Substitutions in a nanobody designed against a bacterial cyclase

Target, a bacterial cyclase: MNQYVSVTVWKWSEPLDWVKMQEEQAGYMKDAPKGTTVRWFQIDEKTHGSVLTFASKEVYDNMKAEVDEHRSTQTACELIHVHEGVVKAESWAQACDHGH

Starting nanobody, numbered sequentially along the chain: QVKLEESGGGLVQAGGSLRLSCAASERTFSRYRVAWFRQAPGAEREFVAVITQKLGITYYADSVKGRFTISRDNAKVTVYLQMNNLKREDTAVYFCAVINGLFARSNPDMYLYWGQGTQVTVSS

This is the structural model for those sequences.
């Protein structure tokens, strides 16, 4: 099954606290559905993005009500953008094997 | 800060029932997931059940599925744990705790605020 991706952008009322955010993220993944990945990235001082990937659309659909509830109950930040879809193509550039 | 207070613990015969309550001091309680954990002497805290904020989606530890029911009443700022068909192995101190996290269920280290606990003792 193809992976399903949910990309979100969040605007915070205060500057990002990456130490706290990183600790929160690591702890939460313990109970995530198998094959779930998350990547948070900084857009500016008060704005972060998230790439949340589920193993399939079916996994996401089973979680969707909970995902929507979680996103709607945040108070420190505001959801600005949501873009979601099935992964149709994926590739990586290989690391150089020529010496260090 | 959210202050939590558990109540409803006590001594009950095996096969019996008990209802625990977790009352909160603040209306912001409705913005948190609420979980019950339990701890027997000499054991680590064990996840029991969790309920989400408004939709009330629930998850249970396998050991309690079909016997325990978690519910919440946001107007009363209270979460309940109905425990039926109690067994000796259910004997523990029961704690409620709150967290705001999408996948947060069974990891006690991620929970923000904890109650003081209420003792449940199941006699055989």

All structures and binding effects described here are model predictions, and experiments might show otherwise.

The first variant, Phe103Val, was predicted to diminish binding severely. In the starting design, which served as the baseline, this CDR3 ring nestled among the target's Tyr28, Met29, Ala32, Pro33, Thr36, Leu52, Phe54 and Met63. With valine, the nanobody could not be placed reliably. The short side chain probably left too much of this largely hydrophobic pocket empty.

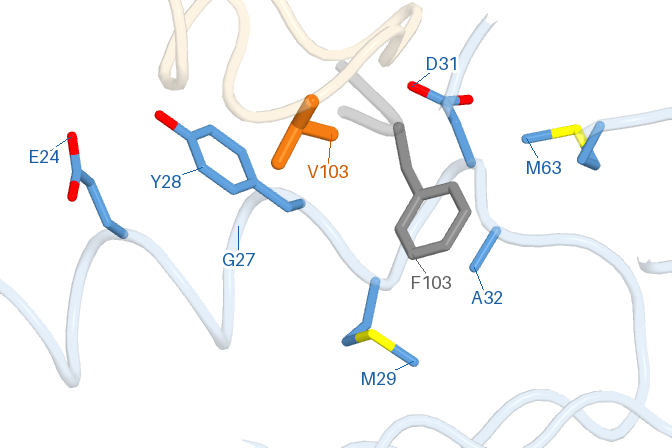
Phe103Val laid onto the baseline pose near target Tyr28, Met29 and Met63, with the old side chain gray, the new one orange and target residues blue. In every panel, a dashed line is a polar contact in that particular model; the discussion ignores those that don't recur across predictions.

Met110His, also in CDR3, gave a poorer predicted binder. Methionine lay along the target helix bearing Glu24, Gly27 and Tyr28, whereas histidine met Gly27 and Lys30 and hydrogen-bonded to Asp31. The binder's Ala104 and Asn107 lost their contacts with target Tyr28 and Lys30, respectively, so the new bond may have come at the cost of the neighboring fit.

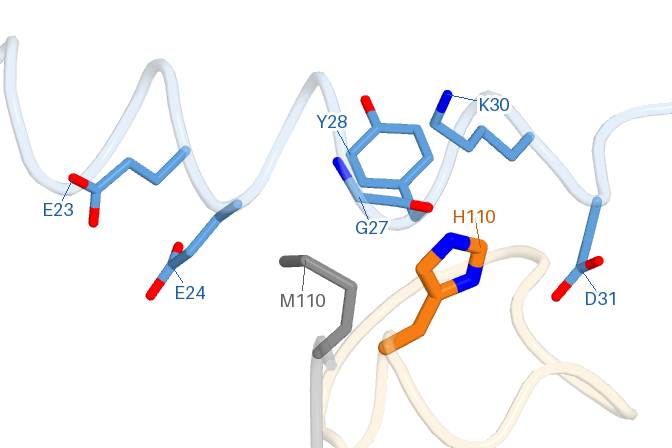
Met110His beside target Glu24, Gly27, Tyr28, Lys30 and Asp31.

With Phe103Ala, predicted binding was greatly reduced. Alanine kept only a methyl group where the ring had filled the target pocket, and again no dependable binding arrangement emerged. Being nonpolar was apparently insufficient without the bulk to reach the pocket walls.

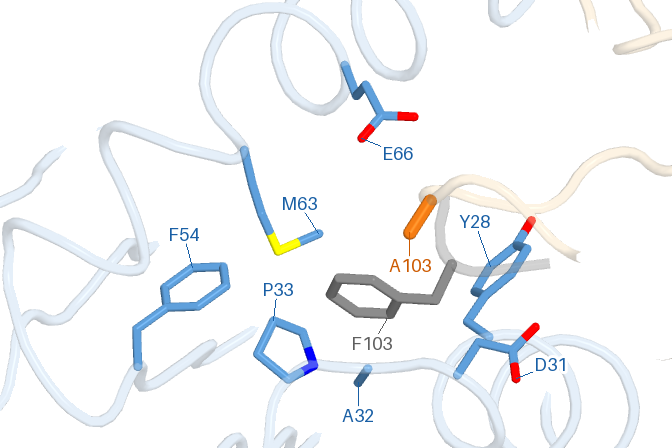
Phe103Ala with target Tyr28, Pro33, Phe54 and Met63.

Ile57Pro made a much poorer predicted binder. This CDR2 isoleucine had rested against target Glu66, and the proline variant had no trustworthy docked position. One lost contact seemed too little to explain that. Proline restricts the backbone and lacks an amide hydrogen, so it may have distorted the surrounding loop.

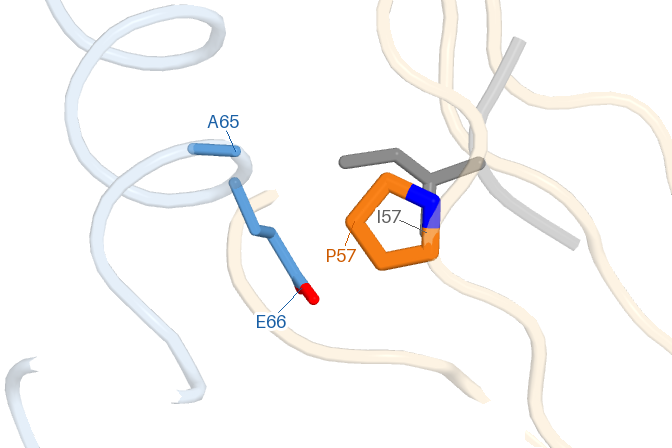
Ile57Pro near target Ala65 and Glu66.

Ala104Tyr was predicted to diminish binding. The small CDR3 alanine touched target Tyr28. Tyrosine kept that contact, reached Gly27 and hydrogen-bonded to the backbone of target Glu24 and Tyr28. However, the binder's Phe103 lost touch with Met29 and Thr36 in the pocket, and its Met110 left Tyr28. A large neighbor seemed to unseat the phenylalanine, outweighing the added bonds.

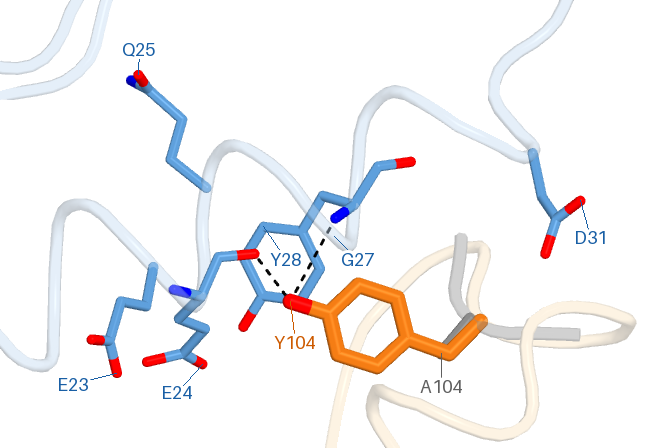
Ala104Tyr alongside target Glu24, Gly27 and Tyr28.

Predicted binding was also reduced by Ser106Arg. This CDR3 serine hydrogen-bonded to target Asp31 through both its backbone and its side chain. Arginine kept the backbone bond and leaned against Asp31, but formed no salt bridge despite the opposite charges. The binder's Phe103 gained contact with Asp31, while its Asn107 left target Lys30. A short, well-placed hydroxyl probably suited this spot better than a long, charged chain.

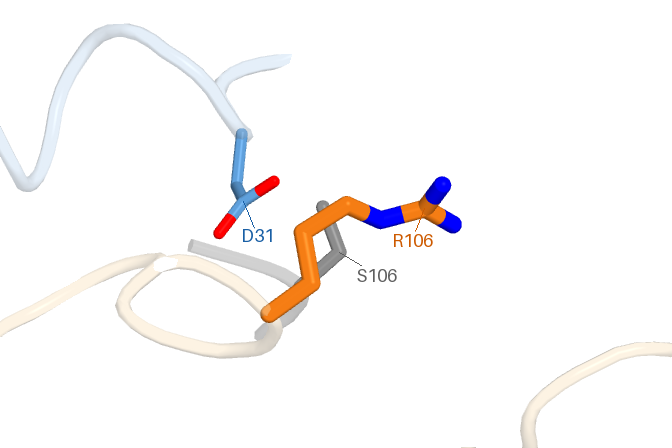
Ser106Arg next to target Asp31.

Met110Tyr left predicted binding essentially unchanged. The ring lay over target Ala26 and Gly27, giving up methionine's contacts with Glu24 and Tyr28. Elsewhere, the binder's Leu102 reached Tyr28 and its Arg33 lost some side-chain contact with target Glu66. Unlike histidine, tyrosine spared the contacts of binder Ala104 and Asn107, which may explain its tolerance. The baseline kept methionine.

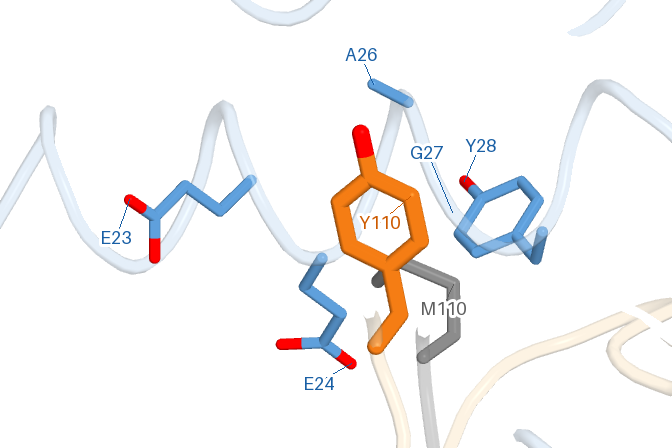
Met110Tyr with target Glu24, Ala26, Gly27 and Tyr28.

Arg31Leu, in CDR1, was predicted to boost binding. Arginine had touched only target Thr75, with no salt bridge to make use of its charge. Leucine contacted both Thr73 and Thr75, where a target helix gives way to a loop. Threonine carries a methyl group as well as a hydroxyl, so a compact nonpolar partner plausibly fitted this pair better. The variant became the baseline.

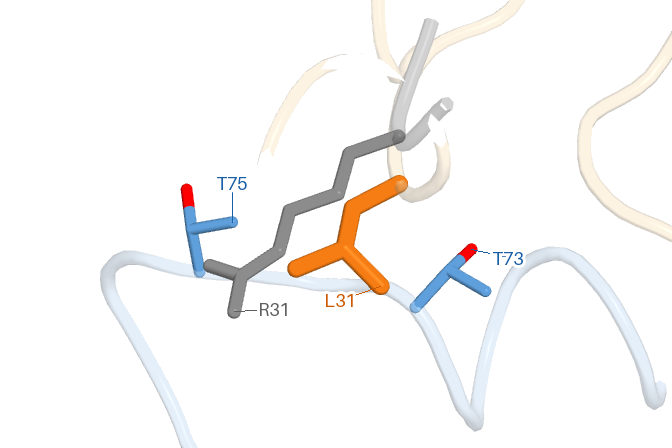
Arg31Leu beside target Thr73 and Thr75.

Arg105Tyr, in CDR3, gave a better predicted binder. Like arginine, tyrosine lay against target Asp31 and hydrogen-bonded to it through the backbone. The differences appeared in its neighbors: binder Phe103 gained backbone-to-backbone hydrogen bonds with target Lys30 and Asp31, and the backbone of binder Ser106 bonded to Lys30. The ring may have helped settle CDR3 against this target loop. The new baseline carried both Leu31 and Tyr105.

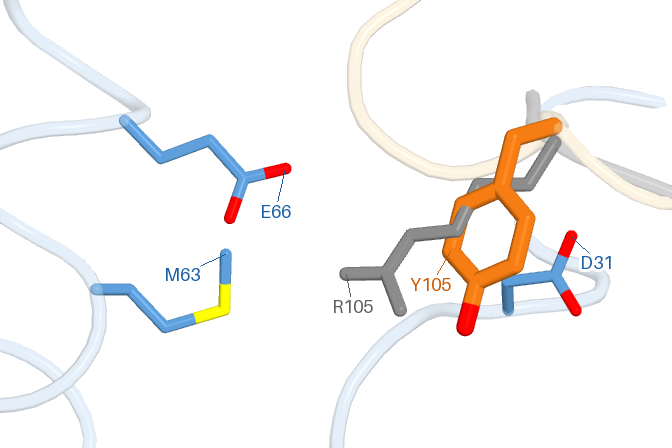
Arg105Tyr with target Asp31, Met63 and Glu66.

With Leu102Ser, predicted binding was reduced. The CDR3 leucine spanned Glu66, Val67 and His70 on a target helix, but serine reached only His70. The adjacent binder Phe103 also lost contact with target Thr36. A small polar residue probably could neither cover this surface nor brace the phenylalanine.

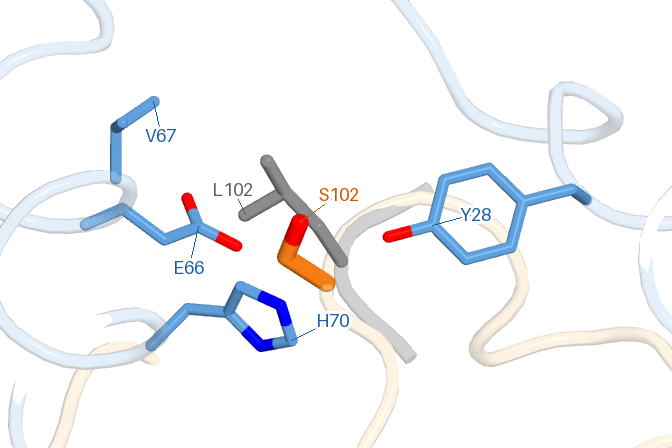
Leu102Ser near target Glu66, Val67 and His70.

Gly56Lys made no appreciable difference to predicted binding and was not retained. Glycine and lysine at this CDR2 position both merely grazed target Glu69. The added positive charge found no salt bridge, presumably because the side chain lay out toward solvent.

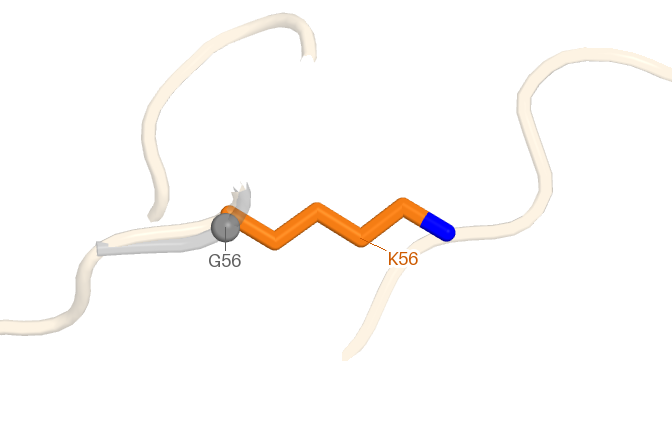
Gly56Lys, with no target residue close enough to be drawn.

Tyr105Gln was predicted to diminish binding sharply. Glutamine preserved the backbone hydrogen bond to target Asp31 but not the ring's snug contact with it. Although binder Phe103 now touched Asp31, it lost its backbone bonds to target Lys30 and Asp31 and its contact with Leu52 in the pocket. This supported the inference that tyrosine helped position the loop.

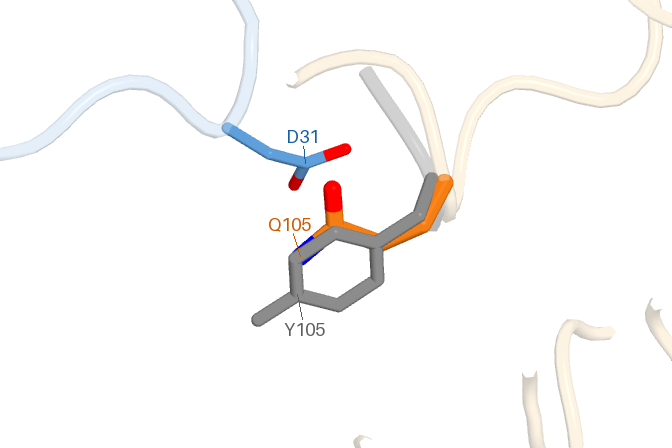
Tyr105Gln beside target Asp31.

Phe103Ala, now made in the baseline containing Leu31 and Tyr105, again yielded a far poorer predicted binder. Phenylalanine had both filled the pocket and made backbone bonds to target Lys30 and Asp31, and without it the model found no convincing complex. Alanine could in principle make the same backbone bonds, which pointed to the missing ring as the cause.

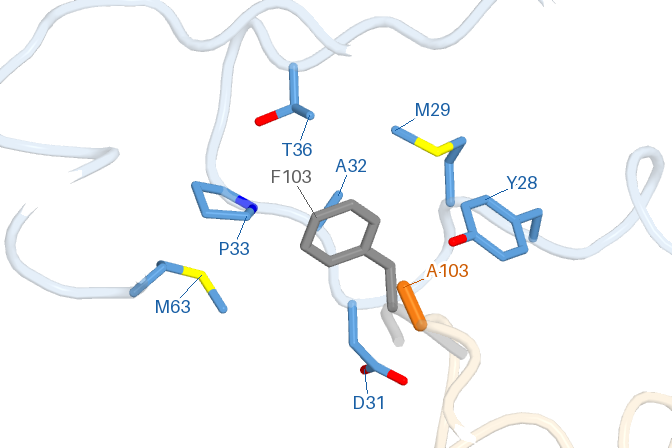
Phe103Ala laid onto the baseline pose, with target Tyr28, Met29, Asp31, Thr36 and Met63.

Predicted binding held about level with Leu102Ile. Isoleucine covered the same target residues as leucine, Glu66, Val67 and His70, although binder Ser106 lost its backbone bond to target Lys30. Taken with the serine variant, this suggested that nonpolar bulk mattered more here than the exact branching. Leucine stayed in the baseline.

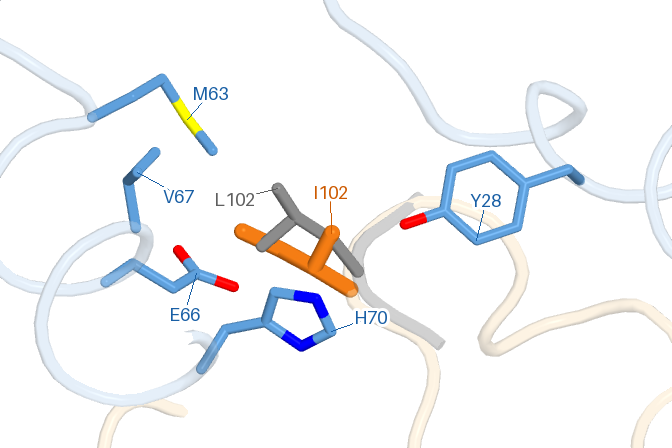
Leu102Ile against target Glu66, Val67 and His70.

Gly101Ser was roughly neutral for predicted binding and was not carried forward. The CDR3 glycine only brushed target Tyr28 and His70. Serine made firmer contact with Tyr28, while binder Asn100 lost a backbone hydrogen bond to His70. The gain and loss may have offset each other.

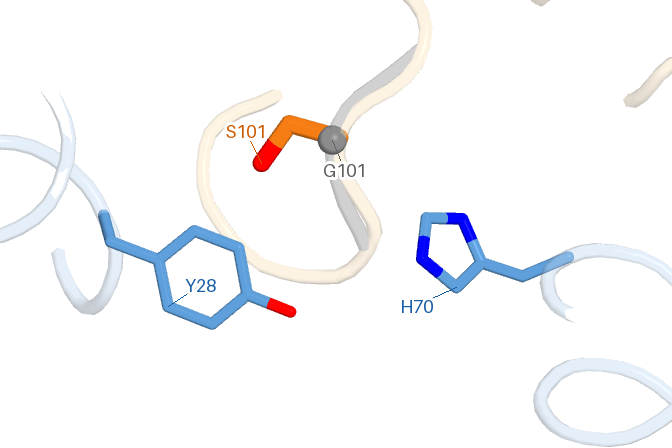
Gly101Ser near target Tyr28 and His70.

Tyr105Lys produced a much poorer predicted binder. Lysine kept both the contact and the backbone bond with target Asp31, yet binder Phe103 again lost its backbone bonds to Lys30 and Asp31. Binder Asn100 exchanged its bond to target His70 for bonds to Tyr28 and Gln74, and binder Ile99 met Tyr28. Arginine, glutamine and lysine had all fallen short of tyrosine and all lacked those Phe103 bonds, suggesting that a rigid ring served better than a flexible polar chain.

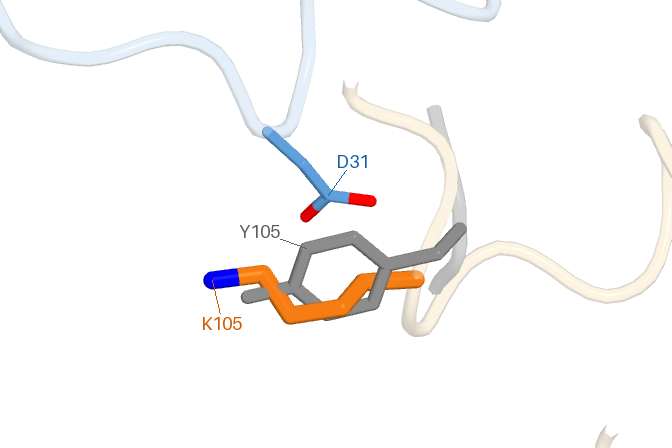
Tyr105Lys next to target Asp31.

Leu55Asn, in CDR2, left predicted binding about the same, and the baseline kept leucine. Both residues touched target Glu69 and bonded to it through the backbone. Asparagine replaced leucine's nonpolar contact with target Ala65 by a hydrogen bond to that residue's backbone, while binder Arg33 lost some contact with target Glu66. The position appeared to accept either chemistry.

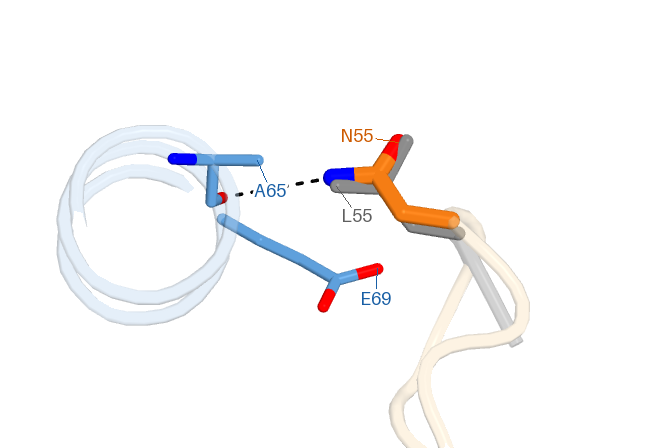
Leu55Asn beside target Ala65 and Glu69.

With Arg33Asn, predicted binding was greatly reduced. The CDR1 arginine had lain against target Glu66 and formed a salt bridge with it, whereas the shorter, neutral asparagine made no lasting contact. CDR2 gained some contacts with target Ala65 and Glu69, but binder Gln53 lost side-chain contact with Glu69, and binder Leu31 left both Thr73 and Thr75. The salt bridge probably helped hold this side of the nanobody in register.

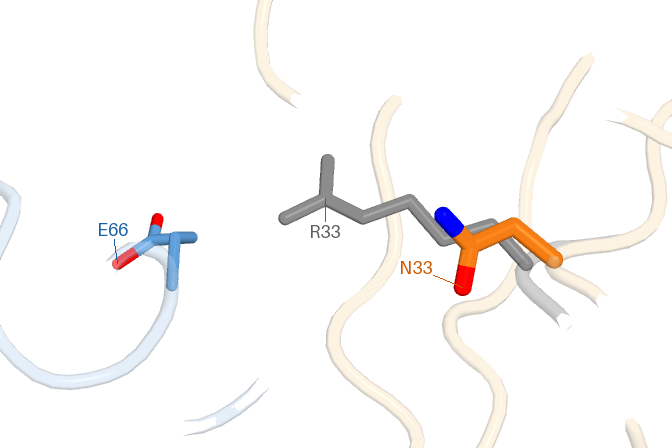
Arg33Asn near target Glu66.

The best design overall combined Arg31Leu and Arg105Tyr. It was a far better predicted binder than the starting nanobody, although its interface was modelled with only moderate confidence.

Final sequence: QVKLEESGGGLVQAGGSLRLSCAASERTFSLYRVAWFRQAPGAEREFVAVITQKLGITYYADSVKGRFTISRDNAKVTVYLQMNNLKREDTAVYFCAVINGLFAYSNPDMYLYWGQGTQVTVSS

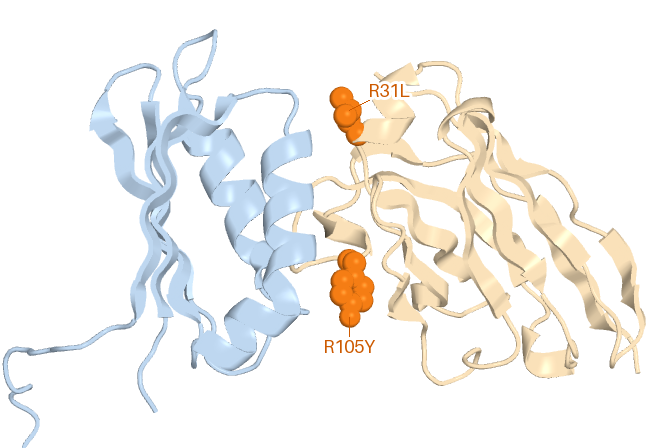
The whole final complex, with the target pale blue, the nanobody pale orange and the side chains that differ from the start as orange spheres.

Above all, the predictions favored a large aromatic residue at binder position 103, filling the target pocket lined by Tyr28, Met29, Leu52, Phe54 and Met63. Around it, they favored leucine or isoleucine at 102 against target Val67 and His70, a small residue at 104, tyrosine at 105 and serine at 106, with CDR3 hydrogen-bonded through its backbone to target Lys30 and Asp31. Along the target helix bearing Glu66 and Glu69, they favored arginine at binder position 33 for the salt bridge, an undistorted CDR2, and leucine at 31 against the target threonines at the helix's end.

Binder positions 55, 56 and 101 tolerated the substitutions tried, and 110 accepted tyrosine but not histidine. The changes to avoid, by these predictions, were shrinking the side chain at 102 or 103, adding bulk at 104 or 106, placing proline at 57, losing the arginine at 33, and putting a flexible polar chain at 105. A positive charge near target Asp31 brought no predicted advantage, and extra hydrogen bonds did not pay when neighboring residues lost their fit.